# Fitting a minibinder to a response regulatory domain

How can a binder cover an oily patch ringed with charge? Nonpolar side chains benefit from burial, while charged ones need water or a polar partner. The target, a response regulatory domain-containing protein from Alphaproteobacteria, poses this problem with a helix whose proline, leucine and methionines lie among acidic residues.

Target sequence: MKKPVVLVVEDDPLQMMIAGDLVEDALAPIFAQNADEAIVMLEGRDDIRIVLTDVDMPGSMDGLRLAAIVRNRWPPIQLVVVSGHMLLEHAELPERSRFFNKPYAPDKMIGALRSLVA

The binder has 85 residues and faces the site with its second and third helices.

Starting sequence: SKKLIKELFELVKKSEKEMKKLLKELIKNEEEHEKVKIWVKFAYDIVDYAEKNNHSAEKIRYYISEIEKLAKKRIKYLERAIANQ

Predicted complex (target, then binder):
């Protein structure tokens, strides 16, 4: 059985490794270091089911802007947004987005990801 | 510090060697080879990231702790896979 593909967008290689280890039993992770790289991958593949993006810096809009672009250009793709420091009252998530604060409970994260591709 | 960066690098090298040793024992291991290849790439990227950003001793100790945990988990998984083939 072919695992659903999740695109992990994260600039911190430890966070990429953690996300990859978390999902590898249920999902097939692929990785982008920024929004531009993520868009290239989204344009080059038709099998991405989830975008999991980190928006962890106040001066960085890449993750939230990426989420908006993905919702607009690839509506079926599920969006999960992760942040350690962001109060999302001041930023709007695209419709049908899931949000997790860091540190997140691994079992809750993988449970949510599995439900999104079910 | 330079001492902690060297410690981090040596941890990554040791983990890589152990994982590659285990992969040689694994039958039909294409998926596991790819997973280890990706893990090793990120582990070396962490060393480079820590060095380039002149991270604090506390941050580097955190990297060492997390990589050690993740390496042990993957090694145990590979050992279990070998035992079950």
């Amino acid at each position: 059985m072919k695992k659903p593909v999740v695109l992990v967008v994260e600039d911190d290689p430890l966070q990429m490794m953690i996300a990859g280890d978390l999902v590898e039993d249920a999902l097939a992770p692929i990785f982008a270091q920024n929004a531009d790289e993520a868009i290239v991958m989204l344009e080059g593949r038709d099998d991405i089911r989830i975008v999991l993006t980190d928006v962890d810096m106040p001066g960085s809009m890449d993750g939230l802007r990426l989420a908006a672009i993905v919702r607009n250009r690839w509506p079926p793709i599920q969006l999960v947004v992760v942040s350690g420091h962001m109060l999302l009252e001041h930023a709007e998530l695209p419709e049908r987005s899931r949000f997790f604060n860091k540190p997140y409970a691994p079992d809750k994260m993988i449970g949510a990801l599995r439900s999104l591709v079910a | 510090s330079k001492k902690l960066i060297k410690e981090l690098f040596e941890l990554v090298k040791k983990s890589e060697k152990e994982m590659k040793k285990l992969l040689k024992e694994l039958i039909k291991n294409e998926e596991e080879h790819e997973k280890v290849k990706i893990w090793v790439k990120f582990a070396y990227d962490i060393v480079d990231y820590a060095e380039k950003n002149n991270h604090s001793a506390e941050k580097i100790r955190y990297y060492i702790s997390e990589i050690e945990k993740l390496a042990k988990k993957r090694i145990k998984y590979l050992e279990r896979a070998i035992a079950n083939q």

All structures and outcomes here are computed, and none is a laboratory measurement. Each variant is made from the working design, meaning the best so far, and compared with it.

## R74N

Does R74N show enhanced predicted affinity over the starting design?

Prediction: No, greatly diminished.

On binder helix 3, R74 forms salt bridges with target D21 and E24. The shorter, neutral asparagine holds neither. Binder K73 and K35 pick up these acids, but apparently cannot compensate, and binder E31 loses its bridge to target K3.

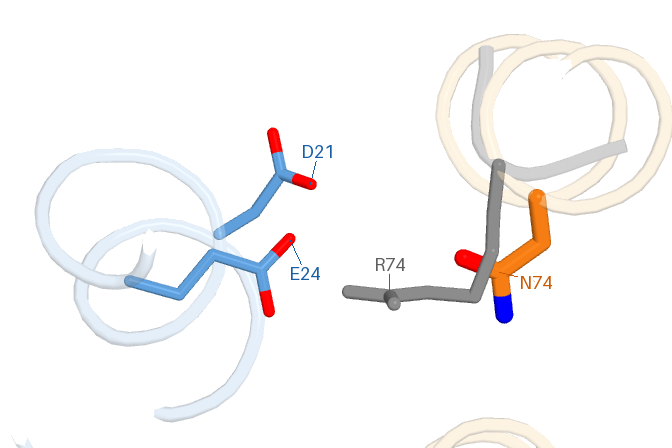
R74N beside target D21 and E24, with the old side chain gray, the new one orange and target residues blue. The close-ups each come from a single predicted structure, whose polar contacts are dashed; some don't hold up in repeat predictions, and the text doesn't count them.

## K35Y

Say we put K35Y into the binder. Gain, loss, or no real change in modelled binding?

Prediction: Loss.

K35, on binder helix 2, rests against target E24, close to the like charge of target K3. Tyrosine removes that repulsion but only grazes E24, so its ring may fit poorly here. Binder I46 also loses contact with target M17.

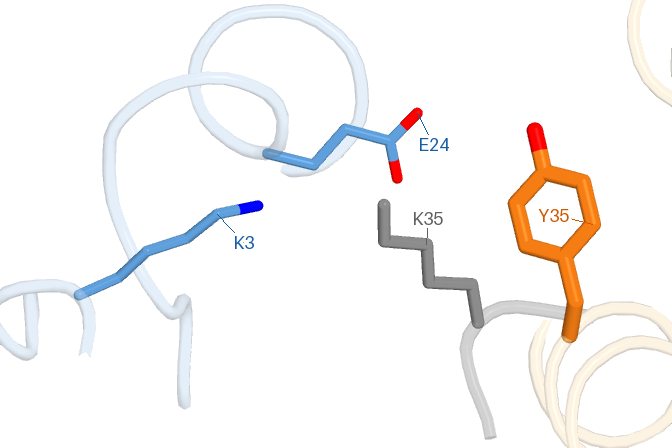
K35Y with target K3 and E24.

## Y77K

Rank Y77K against the working design: which is expected to bind more strongly?

Prediction: The variant appears stronger.

Y77, on binder helix 3, has no lasting contact with the target. Lysine pairs with both E24 and D25 there, and this charge matching probably explains the gain. Target D21 meanwhile switches its salt bridge from binder R74 to K73. Y77K joins the working design.

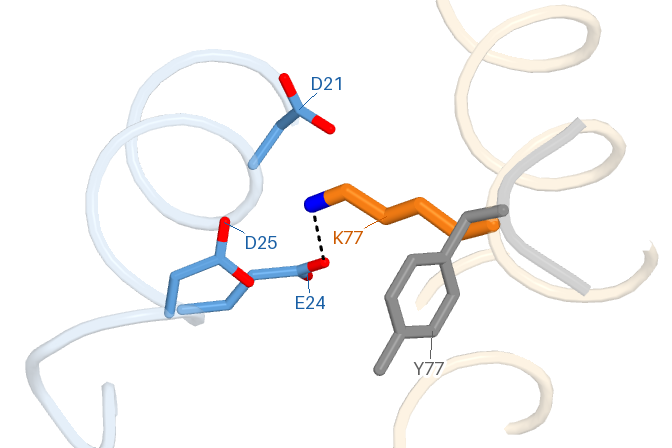
Y77K with target D21, E24 and D25.

## K35N

If K35N were built, would we expect it to beat the working design at binding?

Prediction: Probably not; they'd be even.

Binder K35 by now has a salt bridge to target E24. Asparagine gives that up but stays against E24 and avoids the repulsion from target K3, while binder R74 regains target D21. These effects may cancel, and K35 stays.

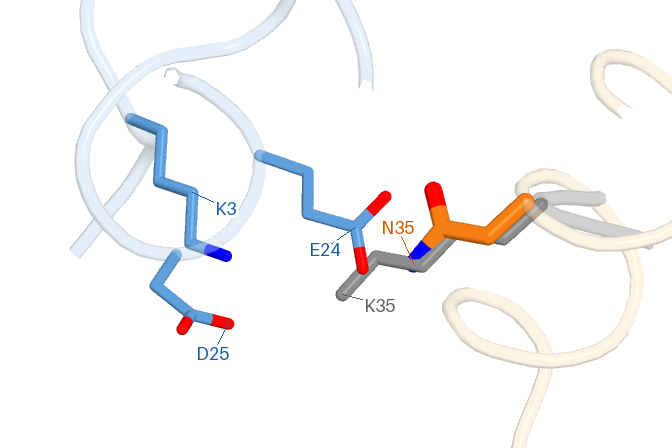
K35N with target K3, E24 and D25.

## F42L

Does F42L enhance computed affinity over the working design?

Prediction: Yes, enhanced.

From binder helix 2, both side chains nestle against target M16, M17 and F31. With leucine, binder I46 recovers target M17 and binder Y49 reaches target D12. The smaller residue may let the helix settle more closely while still covering the nonpolar patch. F42L is carried forward.

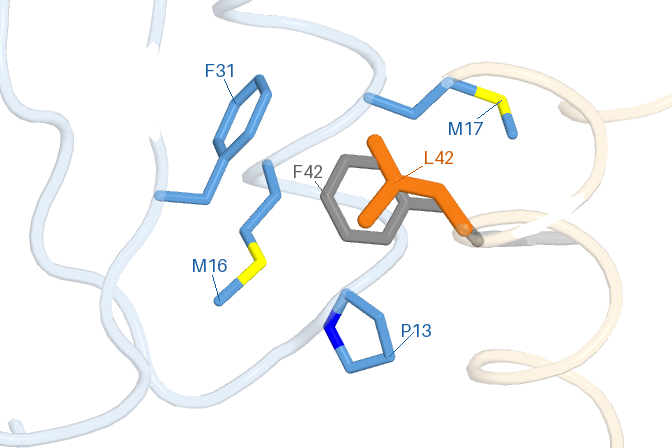
F42L with target P13, M16, M17 and F31.

## E66L

Suppose we introduce E66L. Does predicted binding gain, lose, or hold steady?

Prediction: Loss.

E66, on binder helix 3, lies against target L14, and so does leucine, which adds no new partner. Binder K35 loses its bridge to target E24. The local contacts do not explain the decline, though this position may prefer a polar group facing water.

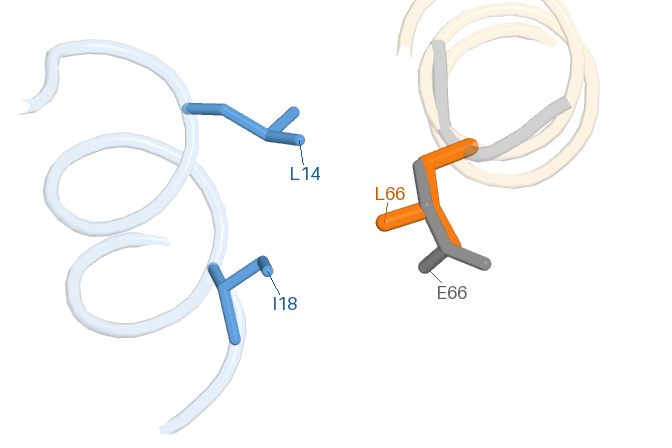
E66L with target L14 and I18.

## K73R

Between K73R and the working design, which has the stronger modelled binding?

Prediction: Neither; they look equivalent.

K73, on binder helix 3, both leans on target D21 and pairs with its charge. Arginine keeps only the salt bridge, which suggests that charge is the useful feature. K73 remains.

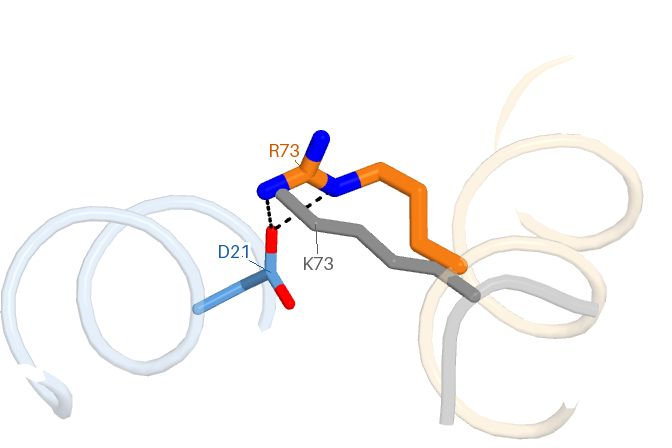
K73R with target D21.

## E31D

Assuming E31D were made, would its predicted binding beat the working design's?

Prediction: Probably not; they'd be level.

Shortening this acid on binder helix 2 reduces its salt bridge with target K3 to a glancing contact. Binder K35 shifts its bridge from target E24 to D25, and binder I38 meets target F31. Either the K3 bridge matters little or these changes offset it. E31 stays.

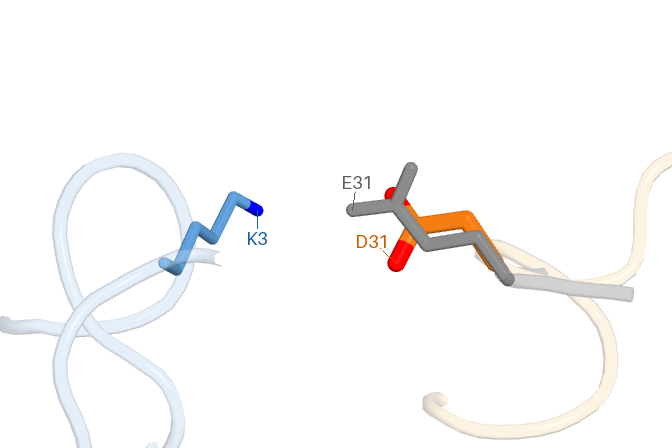
E31D with target K3.

## R74K

Does R74K show higher predicted affinity than the working design?

Prediction: No, comparable.

Lysine preserves the salt bridge from binder position 74 to target E24, while binder K35 moves its bridge to target D25. Set beside R74N, this suggests that a long, positive side chain is what counts. R74 is retained.

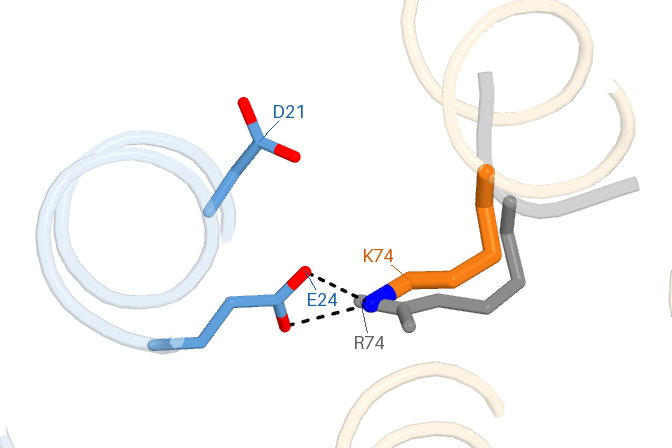
R74K with target D21 and E24.

## Y49K

Say we engineer in Y49K. Gain, loss, or no real change in computed binding?

Prediction: No real change.

Y49, on binder helix 2, lies across target D12 and P13. Lysine exchanges that packing for a salt bridge to D12, apparently a fair trade. Binder I38 gains target F31 as binder I46 loses target M17. Y49 stays.

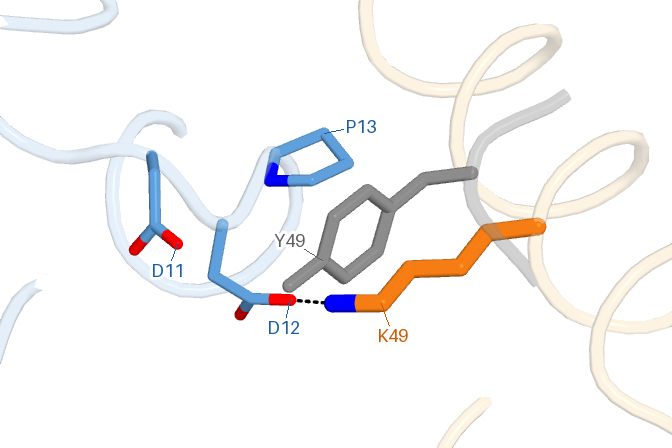
Y49K with target D11, D12 and P13.

## E66K

Rank E66K against the working design: which is predicted to hold the target more tightly?

Prediction: Neither; they appear alike.

Lysine touches target L14 as glutamate does, and binder I38 picks up target F31. Since reversing the charge makes little difference, its sign seems unimportant here. The binder keeps E66.

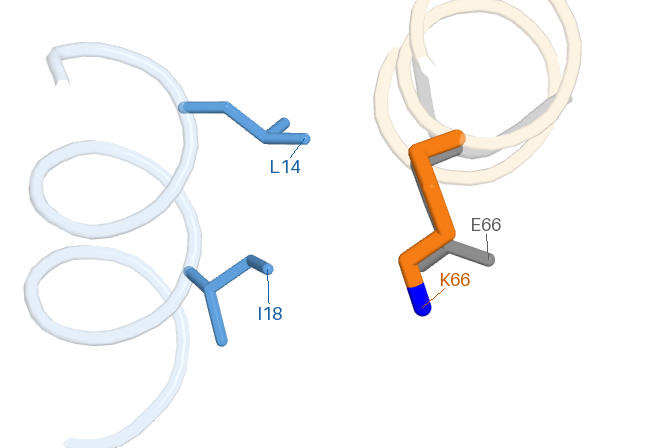
E66K with target L14 and I18.

## L42P

Were L42P built, would it be expected to outdo the working design at binding?

Prediction: Probably not; it would fall short.

Proline keeps target M17 and touches P13, but gives up leucine's contacts with M16 and F31. It also lacks the backbone hydrogen that helices use for bonding, so it may distort binder helix 2. Along that helix, I38 and A43 gain contacts while K35, I46 and Y49 lose some.

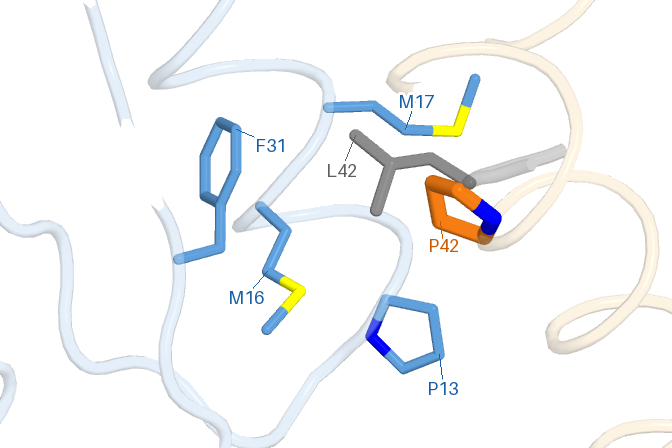
L42P with target P13, M16, M17 and F31.

## K77R

Is modelled affinity enhanced when the working design takes K77R?

Prediction: No, comparable.

Arginine bridges target E24 and D25 just as lysine does, although binder K35 loses its bridge to E24. Either positive side chain seems to suit this pair of acids. K77 remains.

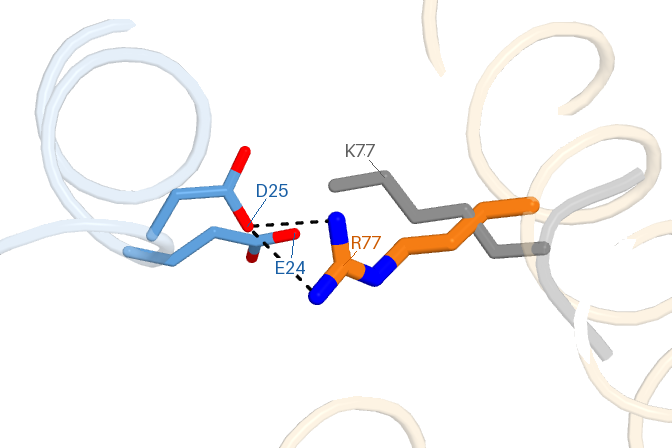
K77R with target E24 and D25.

## Y49I

Suppose the binder carries Y49I. Gain, loss, or no real change in expected binding?

Prediction: A large loss.

Tyrosine covers target D12 and P13, but with isoleucine the binder cannot be placed reliably, so there are no new contacts to interpret. One possible reason is that isoleucine offers the nearby acids neither tyrosine's hydroxyl nor lysine's charge.

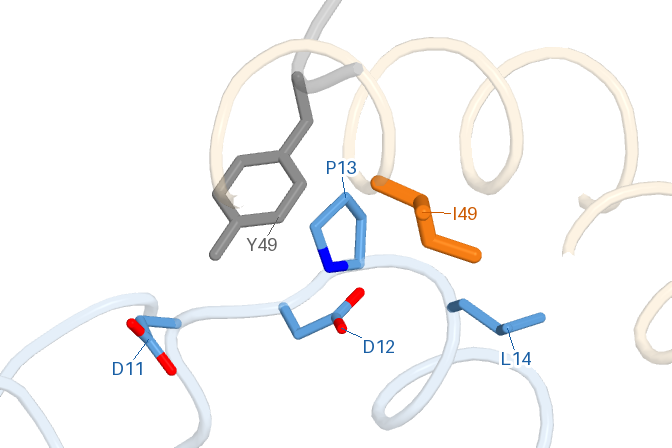
Y49I laid onto the working design's pose, with target D11, D12, P13 and L14.

## E66S

Which ranks higher for predicted binding, E66S or the working design?

Prediction: Neither; they look equivalent.

Even small serine keeps glutamate's contact with target L14. Binder L70 and K73 stop packing against target D21, and binder K35 loses its bridge to target E24, at no evident cost. That bridge is therefore unlikely to explain E66L, and polarity fits the pattern better. E66 stays.

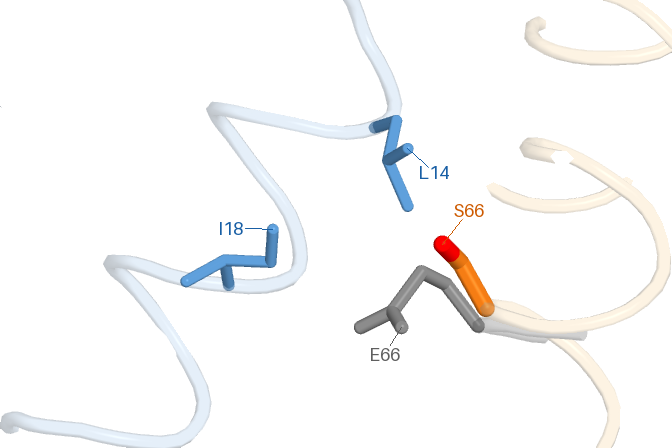
E66S with target L14 and I18.

## K35V

Assuming K35V were built, would we expect it to bind better than the working design?

Prediction: Probably not; it would fall far short.

Valine escapes the charge of target K3 but loses lysine's hold on target E24 and finds no other steady partner. Lysine and asparagine both rest on E24, whereas tyrosine and valine largely miss it, so that contact seems to matter. Valine's branching near the backbone may also disfavor the helix.

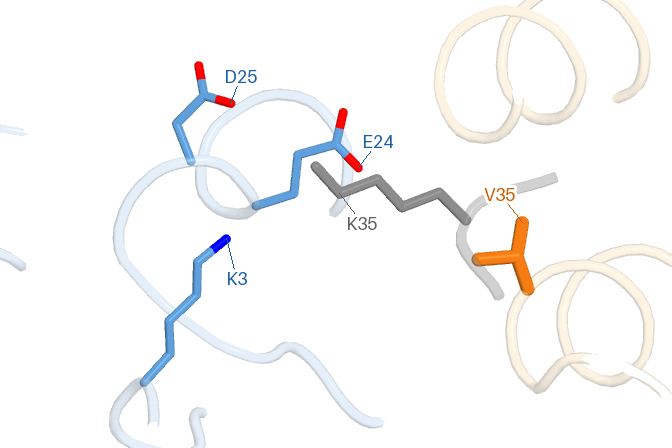
K35V with target K3, E24 and D25.

## R74H

Does R74H improve on the working design's computed affinity?

Prediction: No, diminished.

Histidine replaces the salt bridge to target E24 with a hydrogen bond to target D21. Binder K35 also shifts its bridge from E24 to target D25, and binder I38 meets target F31. Shorter and mostly neutral, histidine probably serves these acids less well than arginine or lysine.

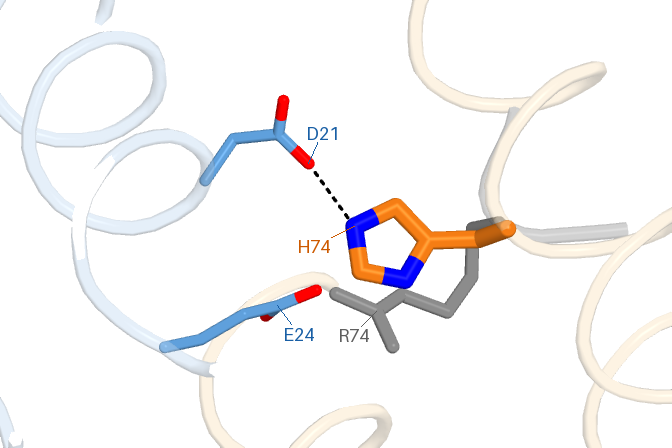
R74H with target D21 and E24.

## I46A

Say we make the substitution I46A. Gain, loss, or no real change in predicted binding?

Prediction: Gain.

I46, on binder helix 2, contacts target P13, L14 and M17, while alanine only brushes P13 and L14. Yet binder A43 now reaches target M17, and binder I67 reaches target L14. Removing bulk may let both helices sit more snugly. I46A is kept.

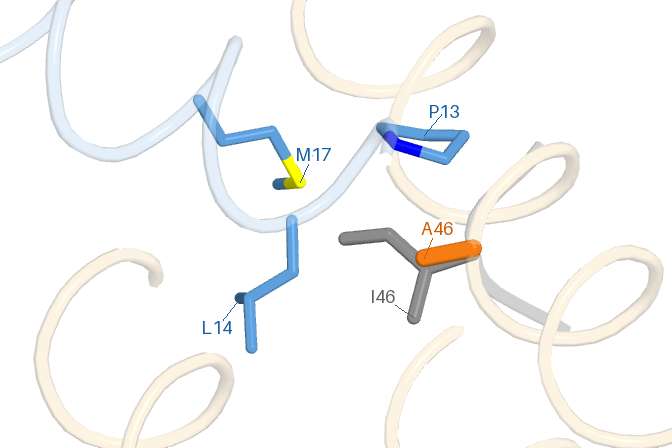
I46A with target P13, L14 and M17.

## Y77K+F42L+I46A

The best design overall combines these substitutions. It ranks far above the start, and its interface is predicted with confidence.

Final sequence: SKKLIKELFELVKKSEKEMKKLLKELIKNEEEHEKVKIWVKLAYDAVDYAEKNNHSAEKIRYYISEIEKLAKKRIKKLERAIANQ

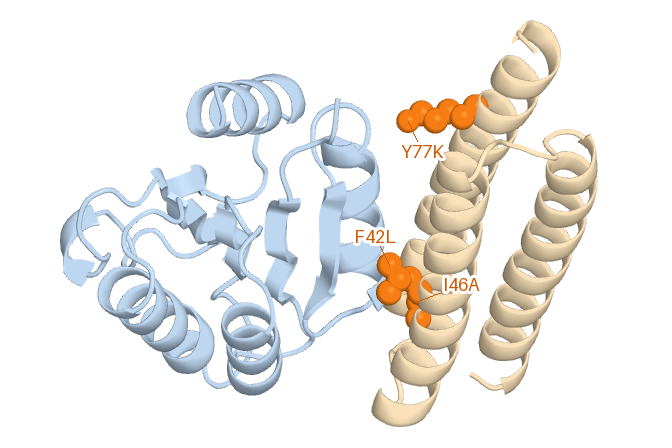
The final complex, with the target pale blue, the binder pale orange and the side chains changed by Y77K+F42L+I46A as orange spheres.

## What this target wants

The predictions favor a nonpolar center without excess bulk. Binder L42 covers target M16, M17 and F31, with I38, W39 and A43 alongside it, and binder Y62, Y63 and I67 gather around target L14. Leucine does better than phenylalanine or proline at binder position 42, and alanine better than isoleucine at 46.

Facing target D21, E24 and D25, they favor long, positive side chains. Lysine and arginine serve about equally at binder positions 73, 74 and 77. Binder position 35 does best with a residue that stays against target E24, such as lysine or asparagine, and position 49 with tyrosine or lysine beside target D12. Position 31 accepts either acid, and 66 accepts each polar residue tried.

The predictions argue against asparagine or histidine at binder position 74, proline at 42, valine or tyrosine at 35, isoleucine at 49 and leucine at 66. Taken together, they favor keeping purely nonpolar side chains over the center of the patch and polar or charged ones around its rim.